The target is a DUF2384 domain-containing protein from a Gammaproteobacteria bacterium.

Target sequence: MSANLMQVLGGRQVFGARAHRVDLLAEIERGLPIKAYERVAHTLALSPDEEDRLLQVSLRTRARWKRRSRLDPAVSDRVARLARILALAEEVLEDRSHAVGWLREPSESLGGRRPLEVLATDAGAEKVSNLLYQMEYGLYA

Starting antibody Fv, numbered sequentially along each chain: VH: EVKLVESGGGLVKPGGSLKLSCTASGIQFSLFRMSWVRQIPEKRLEWVASIKSSGETYYPDSVKGRFTISRDNVRNILYLQMSSLRSEDTALYYCARGRSIRYWGQGTLVTVSS VL: DIVMTQAAFSNPVTLGTSASISCRSTKSLVTSDGTQYFYWYLQKPGQSPQLLIYQVSNRFSGVPDRFSSSGSGTDFTLRISRVEAEDVGVYYCAQRLDDSATFGGGTKLEIK

Here is the predicted structure of the unmutated complex.
Amino acid sequence: MSANLMQVLGGRQVFGARAHRVDLLAEIERGLPIKAYERVAHTLALSPDEEDRLLQVSLRTRARWKRRSRLDPAVSDRVARLARILALAEEVLEDRSHAVGWLREPSESLGGRRPLEVLATDAGAEKVSNLLYQMEYGLYA
Amino acid sequence: EVKLVESGGGLVKPGGSLKLSCTASGIQFSLFRMSWVRQIPEKRLEWVASIKSSGETYYPDSVKGRFTISRDNVRNILYLQMSSLRSEDTALYYCARGRSIRYWGQGTLVTVSS
Amino acid sequence: DIVMTQAAFSNPVTLGTSASISCRSTKSLVTSDGTQYFYWYLQKPGQSPQLLIYQVSNRFSGVPDRFSSSGSGTDFTLRISRVEAEDVGVYYCAQRLDDSATFGGGTKLEIK
């Protein structure tokens, strides 16, 4: 697991001392900690509408979490998708604030859509990932 | 397309100063690390300065204190201010973009000679 | 202070045969996430350097599959199968482990 990905998910504050040894596949299958969801949503400054569209988390869904410590596996997978893309953007742009800003700005390469808007699907995430690699390496020039 | 064009090279005496410029087009300049790399004719490449999008700067010991990298993110211009120049600073100076140093200009020649 | 070392010349090769170029660093280039910021560049006569391989083994877009690169830690090798005339030039290895960059001295590929 990438050290930057673990930091995006909350690092030691969420996973404790074992953060360096976390098997992400197993965590997604069990459900990520709800604290990981909160860290990603906060870092990206997601609105309630964005939480619903990107993560399929409504206010009703959040109400059901009051007595739980872990997300459903499906929500965990979508949170991990956002976290992976944020981690990649931070690696390419070498600044968290610029990475978040880039994810929220319209992109000509995405037909004017914001990169964040297309992260509701794996196909969209793949497009954003390829765009970040193209920006650094020119893979599709 | 990505294009980097260096300028400002020339002949200068030891101890002198020179400011290089690099105009960038076809890229999101303000988002990327920019670097200067020099090449002594028919010899090795040597990194001489980098500046992150955040404004943080980095230099090797060979030029630290003598060279200053800066950027104008509005006009998409990278600068290298060189002072206390020595004959060993004679080189072709390339502008480069990115963590990988993927995009290179054509270089501008700096000659330090009496 | 990472030093990248390569031989100045490859053995001259016949067109269509294979060549290997080695590079050694004084420090392991493996980061905590397993990524290795190790690169190969080609400088053809009269041109600027161009990126050939990034992060040890990934071919840059448009680089023929006859180029391959391997290695880990401190020892890295670029291999060129079926050498063509357009492959002539100087091959530089480089590291970007920290906020610095260090280039090897370059290896000139020669054709018989």

All structures and outcomes here are computed, not measured.

## Design 1

VH Ile101, in CDR-H3, has no consistent target contact. What does I101P do?

Prediction: The rank holds level. Proline makes no lasting contact either, and neighbouring VH Ser100 loses its packing against target Tyr137. The starting antibody remains the working design.

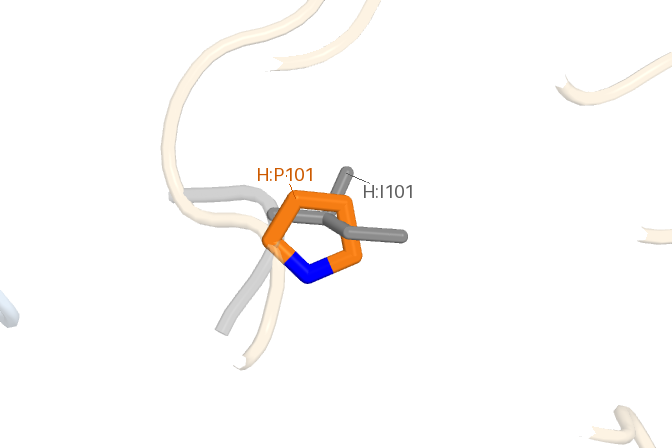
VH I101P, with old side chains gray, new ones orange and target residues blue, though none is near enough to appear here. Here and below, any dashes link polar atoms that lie close in one sampled model; some don't hold up in repeat predictions, and the text doesn't count them.

## Design 2

VH Gly98 grazes target Glu136, while VL Tyr39 grazes target Tyr137 and VL Tyr54 rests against it. How do VH G98F, VL Y39R and VL Y54F fare?

Prediction: The design ranks lower. No reliable complex emerges, so contacts cannot identify the cause.

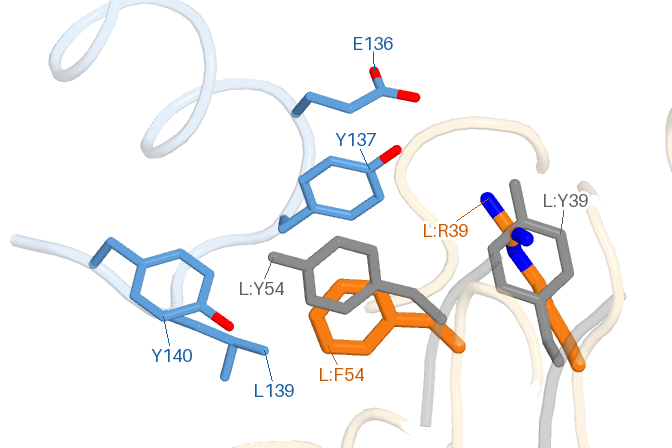
VL Y54F and Y39R near target Glu136, Tyr137, Leu139 and Tyr140.

## Design 3

VH Phe32 lies against target Leu93 and Met135, VH Arg99's backbone hydrogen-bonds to target Glu136, and VL Ser32 brushes target Ala3. What follows from VH F32W, VH R99Y and VL S32K?

Prediction: The swaps are predicted to impair binding. The pose becomes uncertain, perhaps through crowding or the loss of a positive charge near target glutamates.

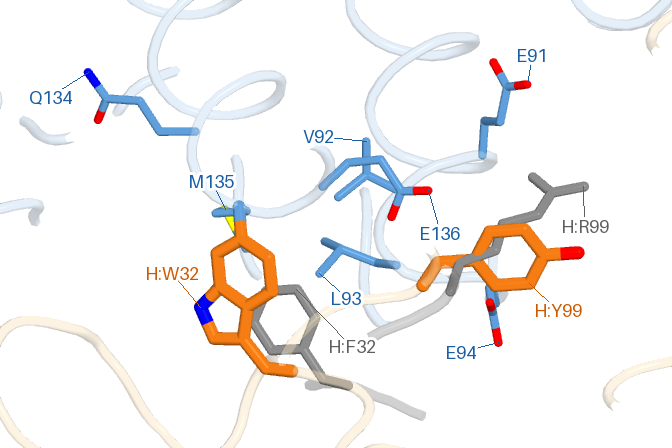
VH R99Y and F32W near target Glu91, Leu93, Met135 and Glu136.

## Design 4

VH Leu31 skims target Leu93, Trp102 and Met135, and VL Tyr39 and Tyr54 adjoin target Tyr137. What about VH L31W, VL Y39R and VL Y54E?

Prediction: The modelled interaction is about as strong, and the working design stays. VH Trp31 spreads across target Leu93, His98, Gly101, Trp102 and Glu105, while both VL positions lose contact with target Tyr137 wholly or mostly. Gain and loss may cancel.

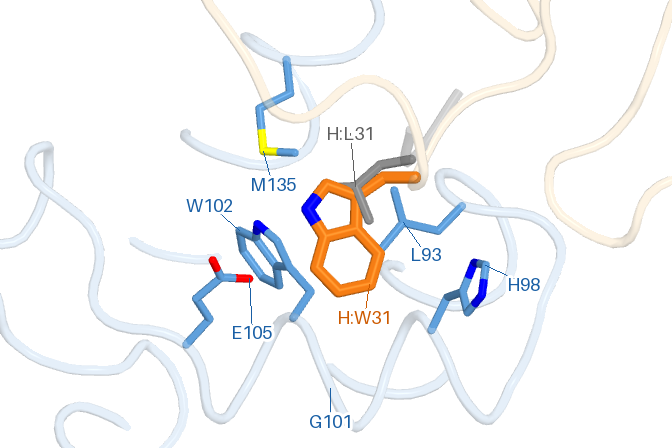
VH L31W near target Leu93, His98, Trp102 and Glu105.

## Design 5

VH Gln28 lightly meets target Trp102 and Met135, VH Arg97 hydrogen-bonds to the target's Met135 backbone, and VH Arg99's backbone bonds to target Glu136. How do VH Q28Y, R97L and R99H compare?

Prediction: They underperform in silico, with no dependable pose. Removing two arginines beside an acidic surface may be responsible.

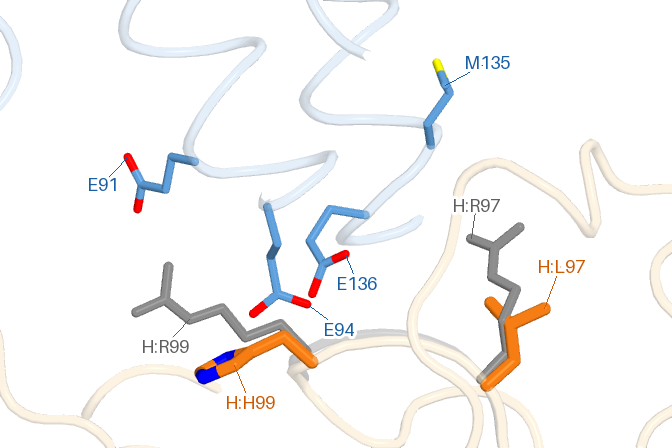
VH R99H and R97L near target Glu91, Glu94, Met135 and Glu136.

## Design 6

VH Ser54, in CDR-H2, sits at the fringe of target Asp95 and His98. What does S54T change?

Prediction: The modelled interaction gets stronger. Threonine settles against target Asp95, probably because its extra methyl adds contact while the hydroxyl still suits a polar neighbour. This becomes the working design.

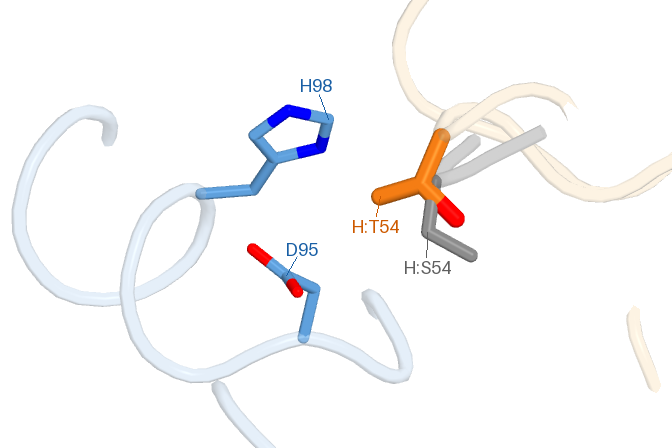
VH S54T beside target Asp95 and His98.

## Design 7

VH Leu31 now contacts target Leu93. VH Ser100 hydrogen-bonds to target Glu136 through backbone and side chain and, like VL Tyr54, touches target Tyr137. What comes of VH L31Y, VH S100Y and VL Y54L?

Prediction: This is expected to be a weaker binder. VH Tyr31 adds contact with target His98 and Trp102, but position 100 loses its side-chain hydrogen bond. That loss, or the smaller VL Leu54 against target Tyr137, may outweigh the gain.

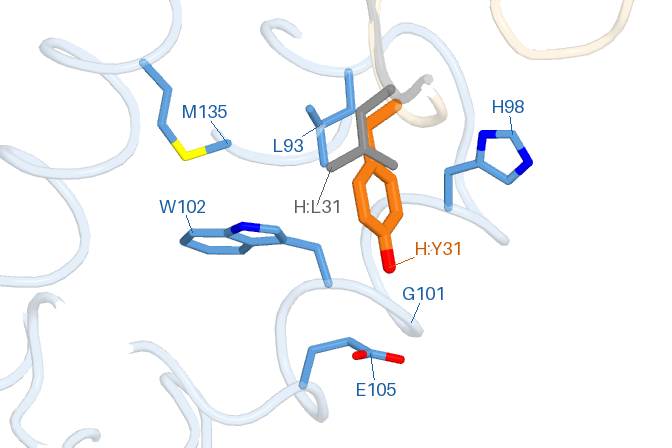
VH L31Y near target Leu93, His98 and Trp102.

## Design 8

VH Phe32 covers target Leu93 and Met135, VH Arg102 hydrogen-bonds to the target's Tyr137 backbone, and VL Asp33 touches target Ser2. Where do VH F32V, VH R102F and VL D33N rank?

Prediction: About level, so none is kept. VH Val32 scarcely reaches target Met135, VH Phe102 lies along target Glu136 to Gly138 without the hydrogen bond, and VL Asn33 meets target Ala3. New packing may offset what is lost.

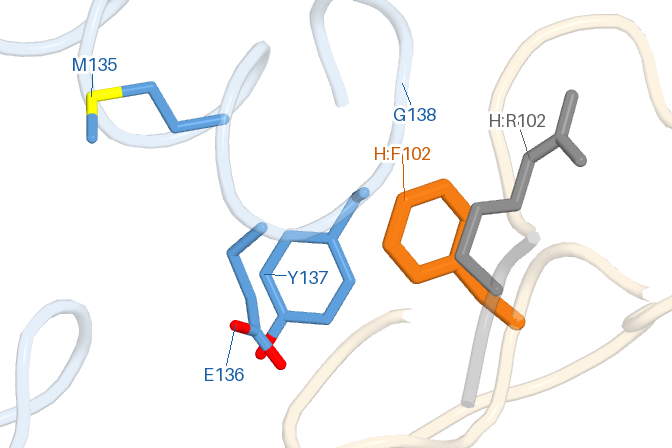
VH R102F near target Met135 to Gly138.

## Design 9

VH Arg102 both leans on target Tyr137 and bonds to its backbone. What does R102Q do alone?

Prediction: Modelled binding hardly moves, and the swap is set aside. Glutamine bonds to the target's Glu136 backbone instead, and VH Arg99 gains a salt bridge to target Glu91. VH Ser100 loses contacts, however, suggesting an even trade.

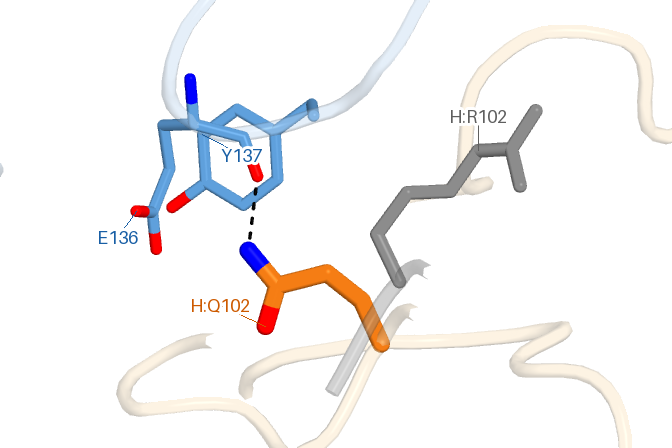
VH R102Q beside target Glu136 and Tyr137.

## Design 10

VL Tyr37 only brushes target Glu91 in the working design. What is the effect of Y37R?

Prediction: The rank is essentially unchanged, so tyrosine stays. VL Arg37 and VH Arg99 both form salt bridges to target Glu91. Such pairs may barely repay the cost of shedding water.

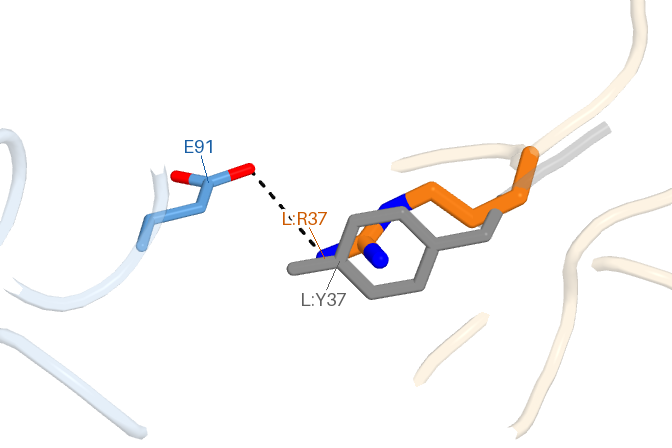
VL Y37R beside target Glu91.

## Design 11

VH Leu31 and Phe32 share target Leu93, Phe32 also meets target Met135, and VH Ser100 bonds to target Glu136. How do VH L31I, F32K and S100W fare?

Prediction: The design ranks far lower and has no trustworthy pose. A charge on a hydrophobic patch and a bulky ring replacing serine are both plausible causes.

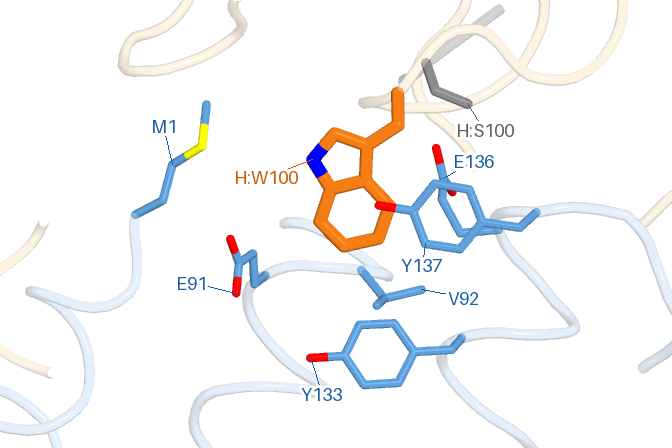
VH S100W near target Glu91, Tyr133, Glu136 and Tyr137.

## Design 12

VH Thr57 has no stable target contact, VH Arg102 bonds to the target's Tyr137 backbone, and VL Phe60 touches target Tyr137 and Leu139. What happens with VH T57A, VH R102Q and VL F60V?

Prediction: A much stronger binder is expected, and it becomes the working design. VH Gln102 bonds to the backbone of target Met135 and Glu136, VL Val60 additionally reaches target Tyr140, and VH Arg99 forms salt bridges to target Glu91 and Glu136. VH Ala57 stays out of contact. Since R102Q alone made no difference, the other swaps or the combination must matter; the smaller valine may let the target's tail settle closer.

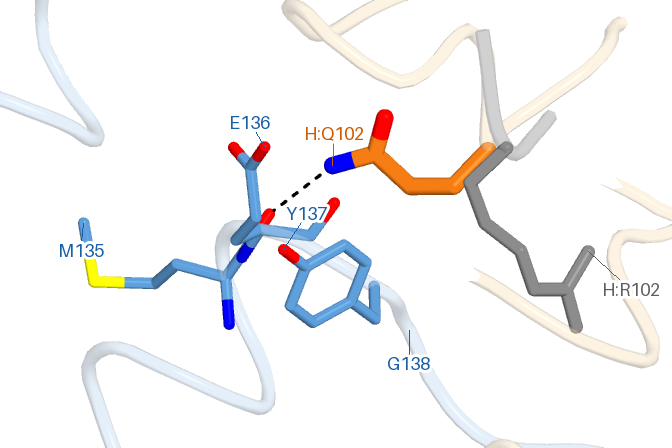
VH R102Q near target Met135 to Gly138.

## Design 13

VH Phe32 contacts target Leu93 and Met135, VH Gln102 bonds to the target's backbone, and VL Tyr54 flanks target Tyr137. What do VH F32G, VH Q102K and VL Y54E bring?

Prediction: The modelled interaction gets much weaker, and the binder cannot be placed reliably. Losing two aromatic rings and an amide at once may remove too much support.

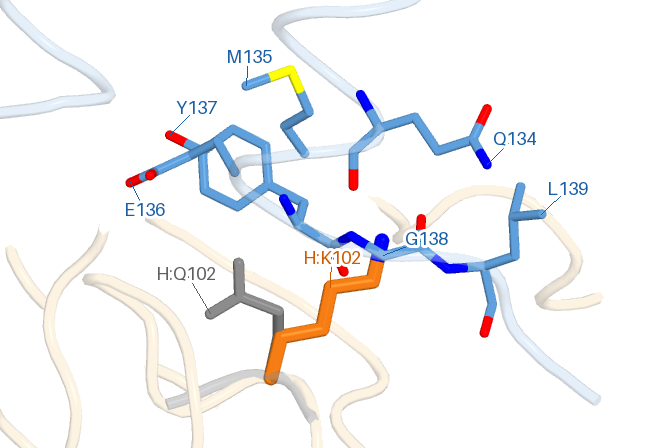
VH Q102K, laid onto the earlier design's pose, near target Gln134 to Leu139.

## Design 14

VH Arg33 forms a salt bridge to target Glu94, VH Tyr103 bonds to the target's Gln134 backbone, and VL Tyr54 abuts target Tyr137. How do VH R33K, VH Y103F and VL Y54S compare?

Prediction: They underperform badly in silico. VH Lys33 keeps the salt bridge, and VH Phe103 touches target Tyr137 and Gly138 without the hydrogen bond. VL Ser54 bonds to target Tyr137, but VL Gln55 no longer does. The missing ring at VL 54 is one suspect.

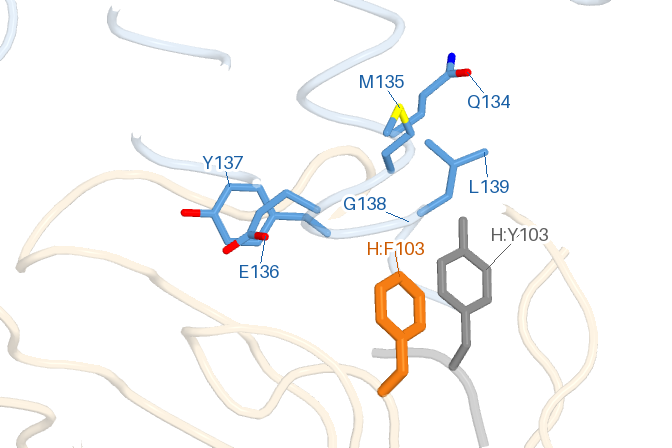
VH Y103F near target Gln134 to Leu139.

## Design 15

VH Tyr103 contacts target Gln134 and Gly138, VL Asp99 sits near the like-charged target Glu94, and VL Ala101 makes no regular contact. What about VH Y103H, VL D99N and VL A101Y?

Prediction: The set is predicted to improve binding and becomes the working design. VH His103 only grazes target Gly138, and VL Tyr101 stays clear of the target. Neutral VL Asn99 may relieve repulsion from target Glu94, though no swap is isolated.

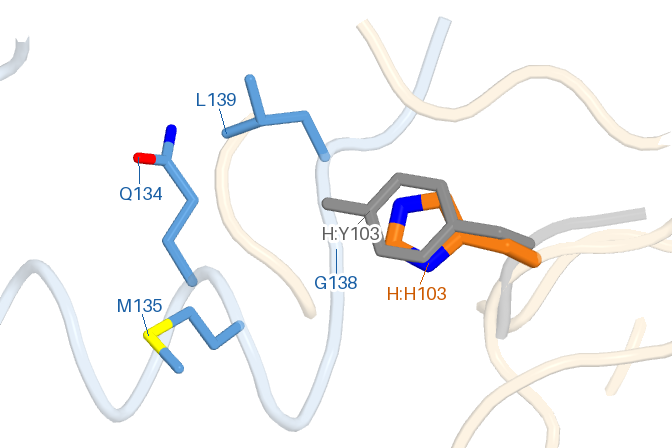
VH Y103H near target Gln134, Met135, Gly138 and Leu139.

## Design 16

VL Tyr54, a framework residue, rests against target Tyr137. What does Y54M do alone?

Prediction: It ranks far lower. Methionine still touches target Tyr137, but VH Ser100 no longer does, VH Gln102 loses its bond to target Met135, and VL Gln50 loses target Tyr140. The rigid ring may organize this region, although design 4 tolerated its loss alongside other swaps.

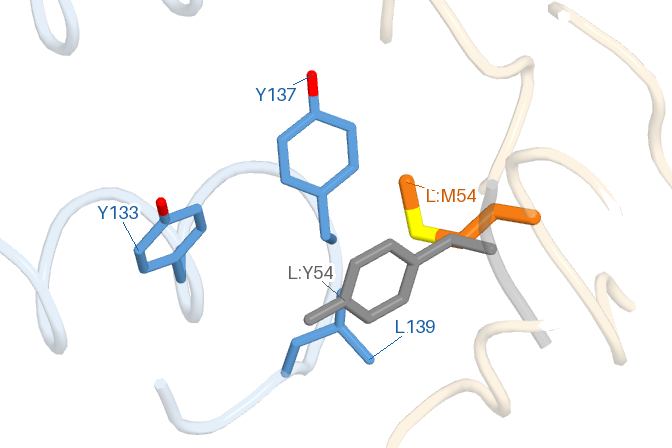
VL Y54M near target Tyr133, Tyr137 and Leu139.

## What the target wants

Design 15 is the overall best, ranking far above the start. It carries VH S54T, T57A, R102Q and Y103H, with VL F60V, D99N and A101Y.

Final sequence: VH: EVKLVESGGGLVKPGGSLKLSCTASGIQFSLFRMSWVRQIPEKRLEWVASIKSTGEAYYPDSVKGRFTISRDNVRNILYLQMSSLRSEDTALYYCARGRSIQHWGQGTLVTVSS VL: DIVMTQAAFSNPVTLGTSASISCRSTKSLVTSDGTQYFYWYLQKPGQSPQLLIYQVSNRVSGVPDRFSSSGSGTDFTLRISRVEAEDVGVYYCAQRLDNSYTFGGGTKLEIK

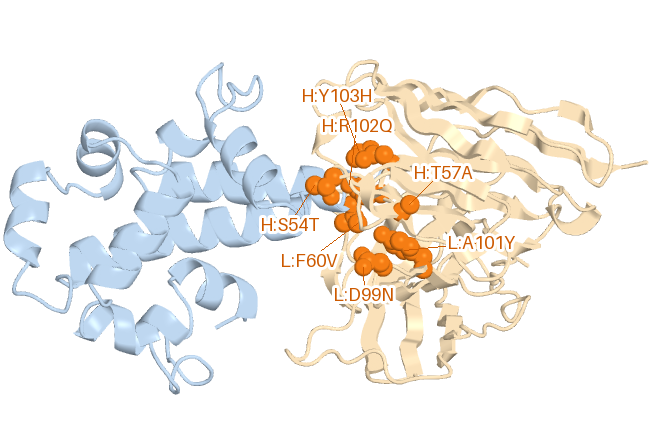
The final complex, with the target pale blue, the binder pale orange and side chains that differ from the start as orange spheres.

The predictions favor enclosing the target's tail, Tyr137 to Tyr140, with aromatic and compact hydrophobic side chains, notably VL Tyr54 and Val60. Around target Met135 and Glu136 they favor modest hydrogen-bonding residues, VH Ser100 and Gln102. VH Leu31 and Phe32 supply hydrophobic cover for the patch around target Leu93.

The acidic target residues Glu91, Glu94 and Glu136 suit positive partners at VH 33 and 99, probably with a neutral residue at VL 99. Target Asp95 and His98 suit small hydroxyl residues, VH Thr54 and Ser53.

The clearest swap to avoid is VL Y54M. Bulky rings at VH 100, replacement of VH Arg99, and lysine or glycine at VH 32 also accompany weaker predicted binding, though only in combinations. Extra salt bridges alone do not guarantee a higher rank.